Side-chain changes in a nanobody modeled against nucleoredoxin-like protein 2

The target is nucleoredoxin-like protein 2 from the horseshoe crab Limulus polyphemus, and the sequence used may represent one domain of it.

Target sequence: MELIKETKLIKRDKSEVEAKEFLRNKDLVGFFFGNRSCPWCLGFTSYLDDIYLKLQKQGASFEVVLISSDDKEEAMFGYMDQMEIGWPAIPFNSDVRQKLIQLYDVQAIPALIVVKKDGTVVTKDGVEELEEKEVEAFSEWSR

Starting nanobody sequence: EVQLVESGGGLVQAGGSLRLSCVASGIISEGNPLAWYRQPPGNERDWVATIYHSVGAYADSVKGRFTVSRDNAKNTLYLQMNSLEPEDTATYYCWDRYNDIWGQGTLVTVSS

Structure prediction before any mutation:
């Protein structure tokens, strides 16, 4: 959490929000690592967004931030536009992208690292847990 | 060795419908996401739809027209394609995410 609190986040419409404000009072944050060229990432991104929207509708205290590993900024925004995701990304030119990959030892994509607001890691297996448990994964993460 | 075999492709007029099938040689667990991709002639392979349990996720270009489903008793993934357009012309592949295995593909041609 300390790596991200002083950065801006960028939405697919290219508007910016302060990360500390976007994440204020959120119990859980999902760091989603993916890119446009990964076959698994496209389908999972759509699925994650559907679950995210369901959780938001239920008033869940959960936010998602994209960490793109795309090789061009245009590819990152193309990915966000293609998937119509409603959650923001780490800016393409920010060194925070690589720092988060290193911090969580992300070896393969897609990856979803779920953390509490204090930075405690709840799971590094969020992708598999959502695939298995759908919205019930959030209930387990919240315990 | 797990194998995936697609079928149901063919020539269809714009506005028509086709149903593709993908049969797996092994047992497919409900938690194993299965997907359809397509490769238009001369282009890259594009994601079409993925099914997670009974929930389908779709590319914007096919939302409302295509429906993905699965019959785990038959180890079969389906793609119902309605309101087909010439832009849907492609070789369609199924993908087993957990085994990282692709089928050989089935050709769909949509004539104007």
């Amino acid at each position: 959490m300390e790596l991200i609190k002083e950065t801006k986040l960028i939405k697919r419409d290219k508007s910016e929000v302060e990360a500390k404000e976007f994440l204020r009072n959120k119990d859980l944050v999902g760091f989603f690592f993916g890119n446009r060229s990964c076959p698994w990432c496209l389908g999972f991104t759509s699925y994650l967004d559907d679950i995210y929207l369901k959780l938001q509708k239920q008033g869940a205290s959960f936010e998602v931030v994209l960490i793109s590993s795309d090789d061009k900024e245009e590819a990152m925004f193309g990915y966000m536009d293609q998937m119509e995701i409603g959650w923001p990304a780490i800016p393409f030119n920010s060194d925070v992208r690589q720092k988060l990959i290193q911090l969580y030892d992300v070896q393969a994509i897609p990856a979803l690292i779920v953390v509490k607001k204090d930075g405690t890691v709840v799971t590094k297996d969020g992708v598999e847990e959502l695939e298995e448990k759908e919205v019930e994964a959030f209930s387990e993460w919240s315990r | 060795e797990v194998q995936l075999v697609e079928s149901g492709g063919g020539l269809v007029q714009a506005g028509g419908s086709l149903r593709l099938s993908c049969v797996a040689s092994g047992i497919i667990s409900e938690g194993n996401p299965l997907a359809w991709y397509r490769q238009p002639p001369g282009n890259e392979r594009d994601w079409v739809a993925t099914i997670y349990h009974s929930v389908g996720a779709y590319a914007d270009s096919v939302k409302g027209r295509f429906t993905v489903s699965r019959d785990n008793a038959k180890n079969t993934l389906y793609l119902q394609m309605n309101s087909l357009e010439p832009e849907d012309t492609a070789t369609y592949y199924c993908w087993d995410r957990y085994n990282d295995i692709w089928g050989q593909g089935t050709l769909v041609t949509v004539s104007s």

The site is mostly helical. One stretch of the target presents Pro39, Trp40, Leu42, Gly43 and Tyr47, a largely nonpolar surface, and another supplies the acidic Glu131 and the nearby loop residue Glu134. Numbering runs sequentially along each chain and follows no antibody scheme. All structures and outcomes are computed rather than measured, so every effect on binding is a prediction.

In the starting nanobody, framework residues Tyr37 and Trp47 rest against target Pro39 and Leu42, and Pro33 of CDR1 meets target Glu131. In CDR2, Tyr52 spans both target stretches and His53 faces the acidic one. CDR3 places Trp95 and Arg97 against target Trp40, while its Tyr98 hydrogen bonds to target Glu131. Each step is made on, and compared with, the best design so far, called the reference.

Step 1 makes the change Arg97→Lys in CDR3, and the predicted effect is positive. The arginine lies against target Trp40, whereas the lysine forms a salt bridge with target Glu131. Both side chains are positively charged, so the gain probably comes from placement, with the compact amine of lysine better able to meet the carboxylate. Lys97 is carried forward in the new reference.

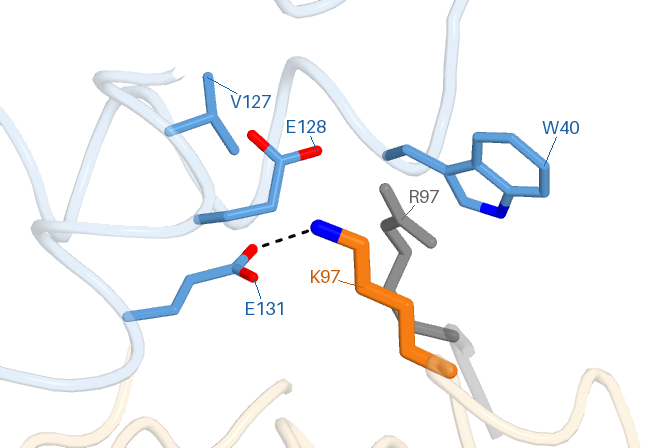
Arg97→Lys, with the old side chain in gray, the new one in orange, and target Trp40, Val127, Glu128 and Glu131 in blue. In every panel, a dashed line is a polar contact in that particular model; the text goes by what most predictions agree on, which may be fewer bonds.

Step 2, Val55→Phe in CDR2, is computed to be strongly unfavorable. The valine sits against target Tyr47 and Asp50, and the variant cannot be placed reliably on the target. A phenyl ring may be too large for a space that suits a short branched side chain, although there are no dependable new contacts to confirm this. Val55 stays.

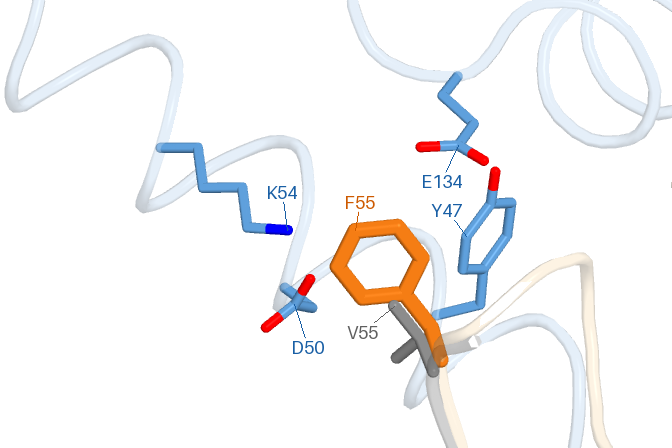
Val55→Phe, with the variant laid onto the earlier design's pose beside target Tyr47, Asp50, Lys54 and Glu134.

Step 3 introduces His53→Leu in CDR2, with a negative predicted effect. The histidine hydrogen bonds to the backbone of target Glu131 and Glu132, and both touches and hydrogen bonds to target Glu134. The leucine variant has no well-defined binding mode. Its side chain cannot form hydrogen bonds, which plausibly makes it a poor partner for this polar patch, and the reference is unchanged.

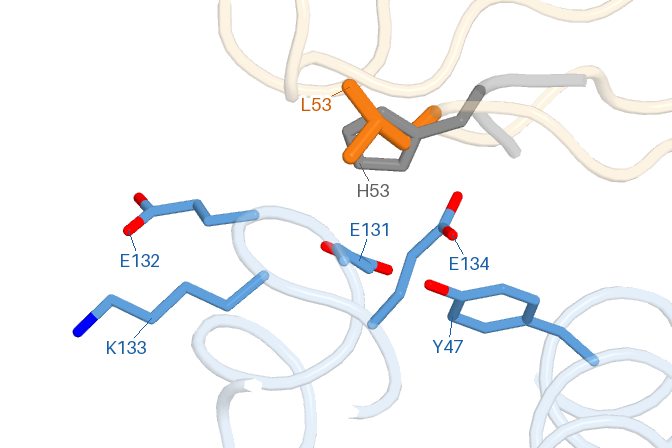
His53→Leu near target Tyr47 and the segment from Glu131 to Glu134.

In step 4, Tyr52→Leu in CDR2, the predicted effect is strongly negative. The tyrosine lies across target Gly43, Phe44, Tyr47 and Glu131 and hydrogen bonds to the backbone of Gly43 and Phe44. With leucine, the arrangement of the complex becomes uncertain. The change removes both a broad ring and a polar link to the target helix, and either loss could matter. It is not kept.

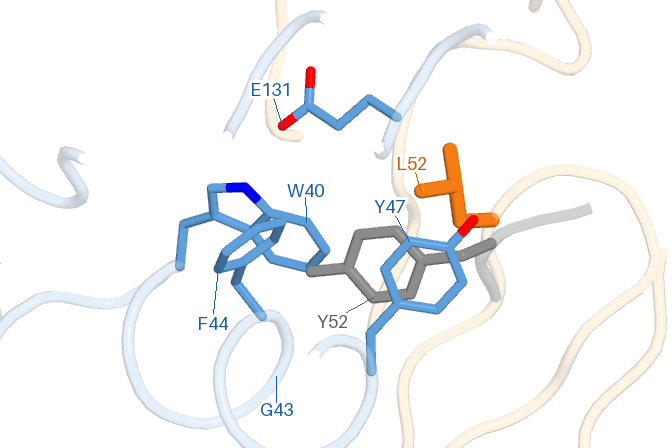
Tyr52→Leu among target Trp40, Gly43, Phe44, Tyr47 and Glu131.

Step 5 combines Thr50→Ser + Tyr52→Leu in CDR2 and is computed to be unfavorable. Binder Thr50 has no consistent target contact in the reference, while Ser50 touches target Trp40. Leu52 still meets target Tyr47 and Glu131 but lacks the tyrosine's hydrogen bonds. Elsewhere, binder Pro33 and Trp47 gain contact with target Trp40 and Met83, respectively, and binder Tyr37 bonds to the backbone of target Pro39. Binder His53 loses its hydrogen bonds to target Glu132 and Glu134, and binder Val55 leaves target Tyr47.

The penalty is smaller than for Leu52 alone, suggesting that the residue at position 50 affects what position 52 tolerates. The pair is nonetheless set aside.

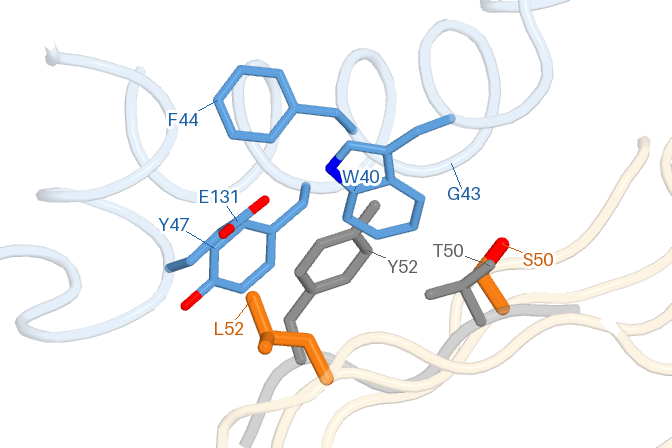
Thr50→Ser + Tyr52→Leu with target Trp40, Gly43, Phe44, Tyr47 and Glu131.

Step 6, Tyr52→Trp, has a large negative predicted effect. No trustworthy pose emerges to replace the tyrosine's contacts along the target helix. Aromatic character is evidently not sufficient here: the indole is wider and carries its hydrogen-bond donor in a different place, so it may fit poorly against target Gly43 and Phe44. The reference keeps its tyrosine.

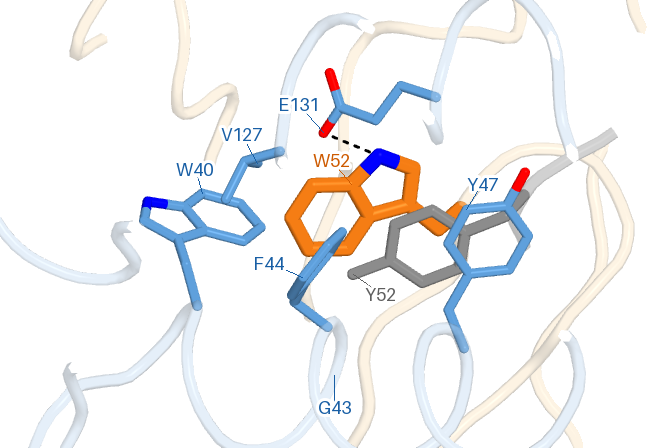
Tyr52→Trp beside target Trp40, Gly43, Phe44, Tyr47, Val127 and Glu131.

Step 7 makes Tyr52→Phe, which is computed to be highly unfavorable. Phenylalanine retains the ring and lacks only the hydroxyl, yet the nanobody's position on the target is again unresolved. This suggests that a large side chain at position 52 depends on polar anchoring to the target backbone, which tyrosine provides at Gly43 and Phe44. The change is dropped.

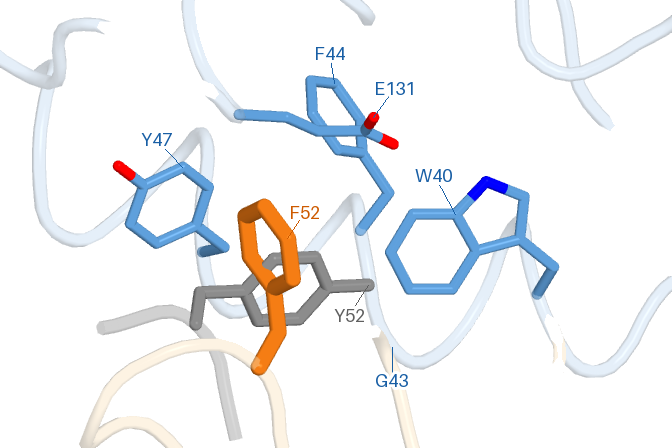
Tyr52→Phe with target Trp40, Gly43, Phe44, Tyr47 and Glu131.

For His53→Tyr in step 8, the predicted effect is negative. The tyrosine preserves the hydrogen bonds to the backbone of target Glu131 and Glu132 and lies against Glu131 and Glu134, but the hydrogen bond to Glu134 is gone. Binder Pro33 and Ala57 lose contact with target Glu131 and Gly43, respectively, and binder Tyr52 loses its bond to the backbone of target Phe44. A new salt bridge between binder Lys63 and target Glu84 apparently does not compensate. The longer side chain may shift its neighbors, and His53 is retained.

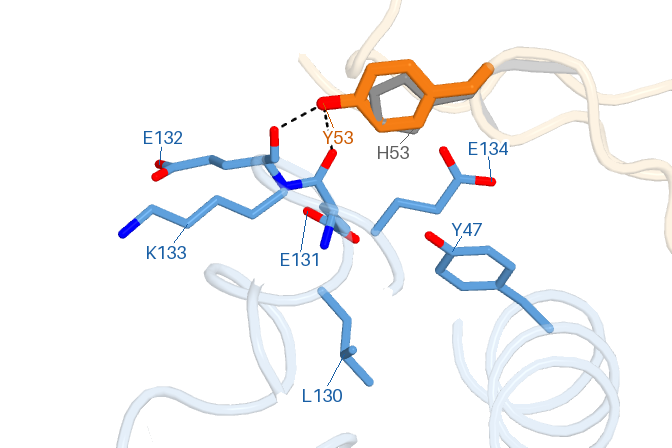
His53→Tyr beside target Tyr47 and residues Leu130 through Glu134.

Step 9, His53→Phe, is computed to be strongly unfavorable. The variant gives no dependable complex, and its ring cannot reproduce the histidine's hydrogen bonds to the acidic stretch. Together with the leucine and tyrosine results, this points to a preference for a compact side chain that can hydrogen bond. The reference stands.

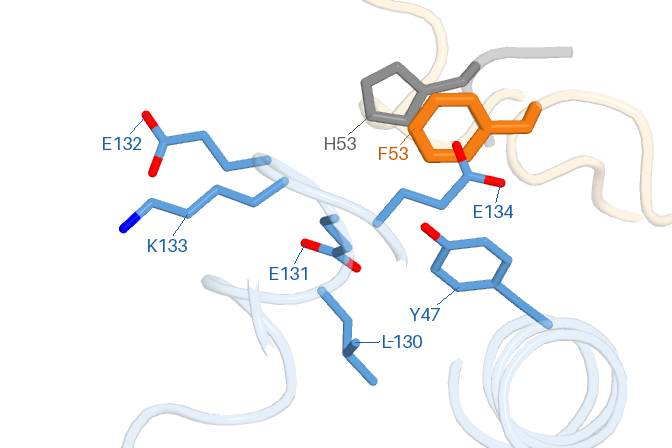
His53→Phe with target Tyr47 and residues Leu130 through Glu134.

Step 10 introduces Trp95→Met in CDR3, and the predicted effect is strongly positive. Both side chains contact target Trp40, but with methionine, binder Pro33, Ala35 and Thr50 also close around that ring. A likely reading is that the bulky binder tryptophan holds the target's tryptophan away, while the slender, flexible methionine lets it settle into a pocket. The gain comes despite lost contact between binder Trp47 and target Gly43, and lost hydrogen bonds from binder Tyr52 and His53 to the backbone of target Phe44 and Glu132. Met95 joins Lys97 in the reference.

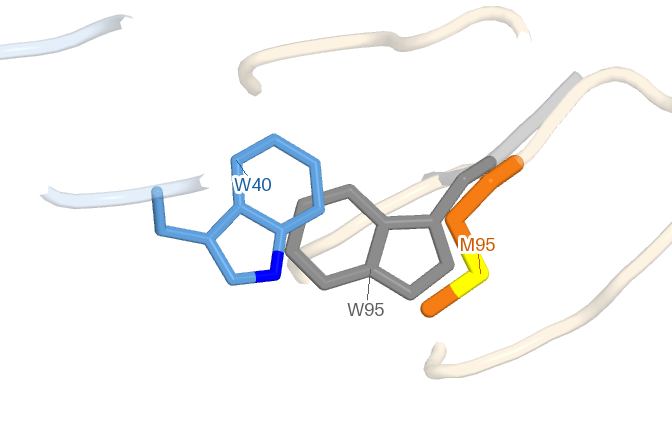
Trp95→Met next to target Trp40.

In step 11, Ala35→Tyr in CDR1 has a large negative predicted effect. The tyrosine touches target Trp40 as the alanine does, but binder Pro33 and Thr50 lose that ring, and Thr50 also loses target Gly43. Binder Trp47 regains target Gly43, and binder Tyr52 again bonds to the backbone of target Phe44. This largely reverses the contact shifts of step 10, as though added bulk refills the space that methionine opens. Ala35 is kept.

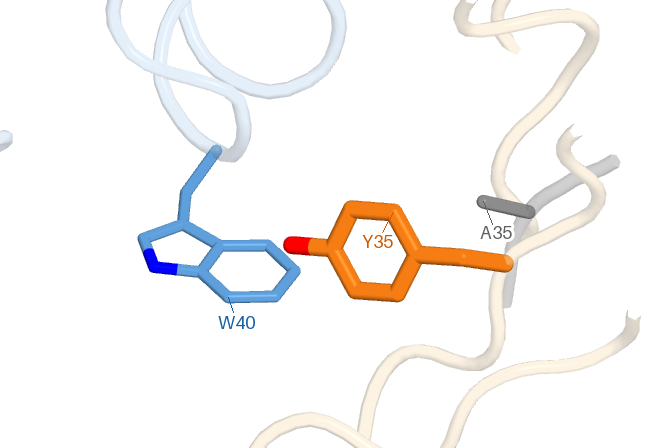
Ala35→Tyr next to target Trp40.

Step 12 pairs His53→Lys + Lys97→Tyr and is computed to be highly unfavorable. In the reference, binder His53 touches target Tyr47 and hydrogen bonds to Glu134 and the Glu131 backbone, while binder Lys97 lies along target Trp40 and pairs with Glu131. The variant has no reliable placement. Tyrosine cannot supply the salt bridge, and lysine may not match the histidine's geometry, but their separate effects are unknown. Neither change is adopted.

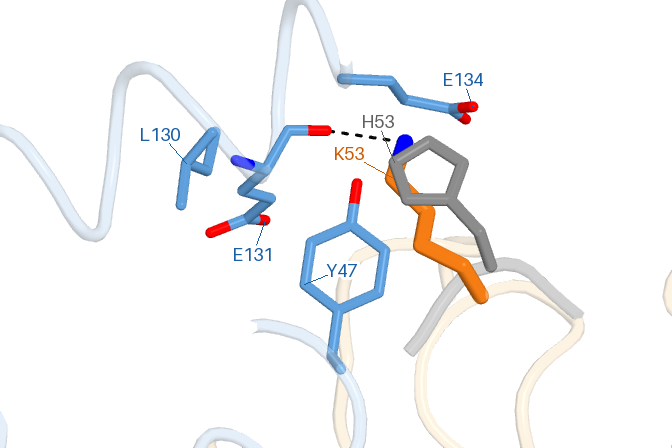
His53→Lys near target Tyr47, Leu130, Glu131 and Glu134.

The predicted effect of step 13, Pro33→Ala + Tyr98→Phe in CDR1 and CDR3, is strongly negative. Ala33 keeps the proline's contact with target Trp40 but not with Glu131. Phe98 lacks the hydroxyl that bonds to target Glu131 and makes no persistent contact, and binder Tyr52 loses the hydrogen bond it makes in this reference to the backbone of target Trp40. Both changes withdraw support from Glu131, a plausible cause that cannot be assigned to either alone. Both are discarded.

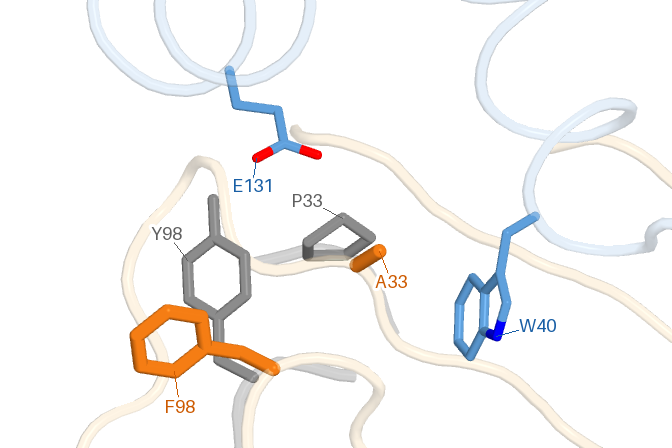
Pro33→Ala + Tyr98→Phe with target Trp40 and Glu131.

Step 14, Thr50→Val + Tyr98→Ile, is computed to be unfavorable. Valine keeps the threonine's contact with target Trp40 and trades target Gly43 for Pro39. Isoleucine only grazes target Glu131, where the tyrosine both packs and hydrogen bonds. Losing that bond would explain this step as well as step 13, though position 98 is changed alongside another in both. The reference remains as it is.

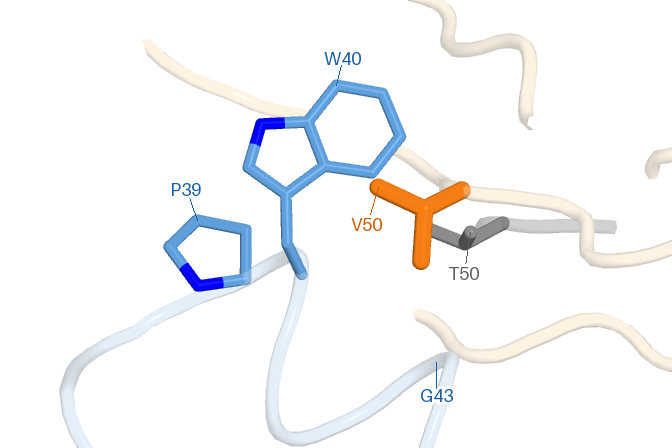
Thr50→Val beside target Pro39, Trp40 and Gly43.

Step 15 combines Thr50→Asn + Tyr52→Thr, and the predicted effect is positive. Asn50 maintains contact with target Trp40 and Gly43 and adds a hydrogen bond to the backbone of target Pro39. Thr52 touches only target Tyr47, giving up the tyrosine's wider contacts and its bond to the backbone of target Trp40. Polar anchoring to the helix may pass from position 52 to position 50, allowing a small residue at 52. Neither change is tested alone, however, and the earlier replacements of Tyr52 lack Met95. The pair is carried forward.

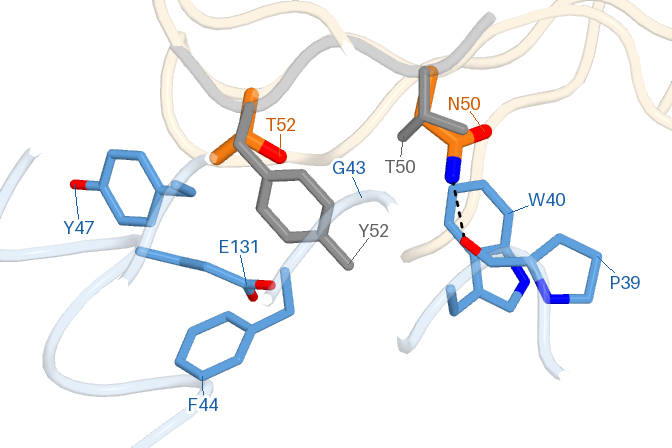
Thr50→Asn + Tyr52→Thr among target Pro39, Trp40, Gly43, Phe44, Tyr47 and Glu131.

The best design overall carries Thr50→Asn + Tyr52→Thr + Trp95→Met + Arg97→Lys. It is computed to be far more favorable than the starting nanobody, and its interface is modeled with confidence. Its framework also contributes, with binder Asp60 forming a salt bridge to target Arg36 and binder Lys63 hydrogen bonding to the backbone of target Gln82.

Final sequence: EVQLVESGGGLVQAGGSLRLSCVASGIISEGNPLAWYRQPPGNERDWVANITHSVGAYADSVKGRFTVSRDNAKNTLYLQMNSLEPEDTATYYCMDKYNDIWGQGTLVTVSS

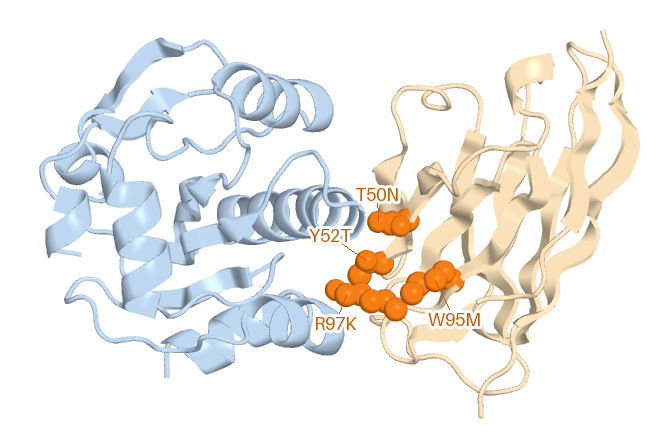
The whole final complex, with the target in pale blue, the binder in pale orange, and side chains that differ from the start as orange spheres.

The predictions favor a binder that makes room for target Trp40 and surrounds it, using a flexible nonpolar Met95 and a small Ala35, with Pro33 and residue 50 alongside. At target Glu131 they favor polar partners: Lys97 for a salt bridge and, on the evidence of paired changes, Tyr98 for a hydrogen bond. In CDR2 they favor the compact, polar His53 at the acidic stretch, a modestly sized Val55 against target Tyr47, and a hydrogen bond to the backbone of the target helix, best supplied here by Asn50 paired with Thr52. They disfavor bulky aromatics at binder positions 35, 55 and 95, and the replacement of hydrogen-bonding side chains at 52, 53 and probably 98 with purely nonpolar ones.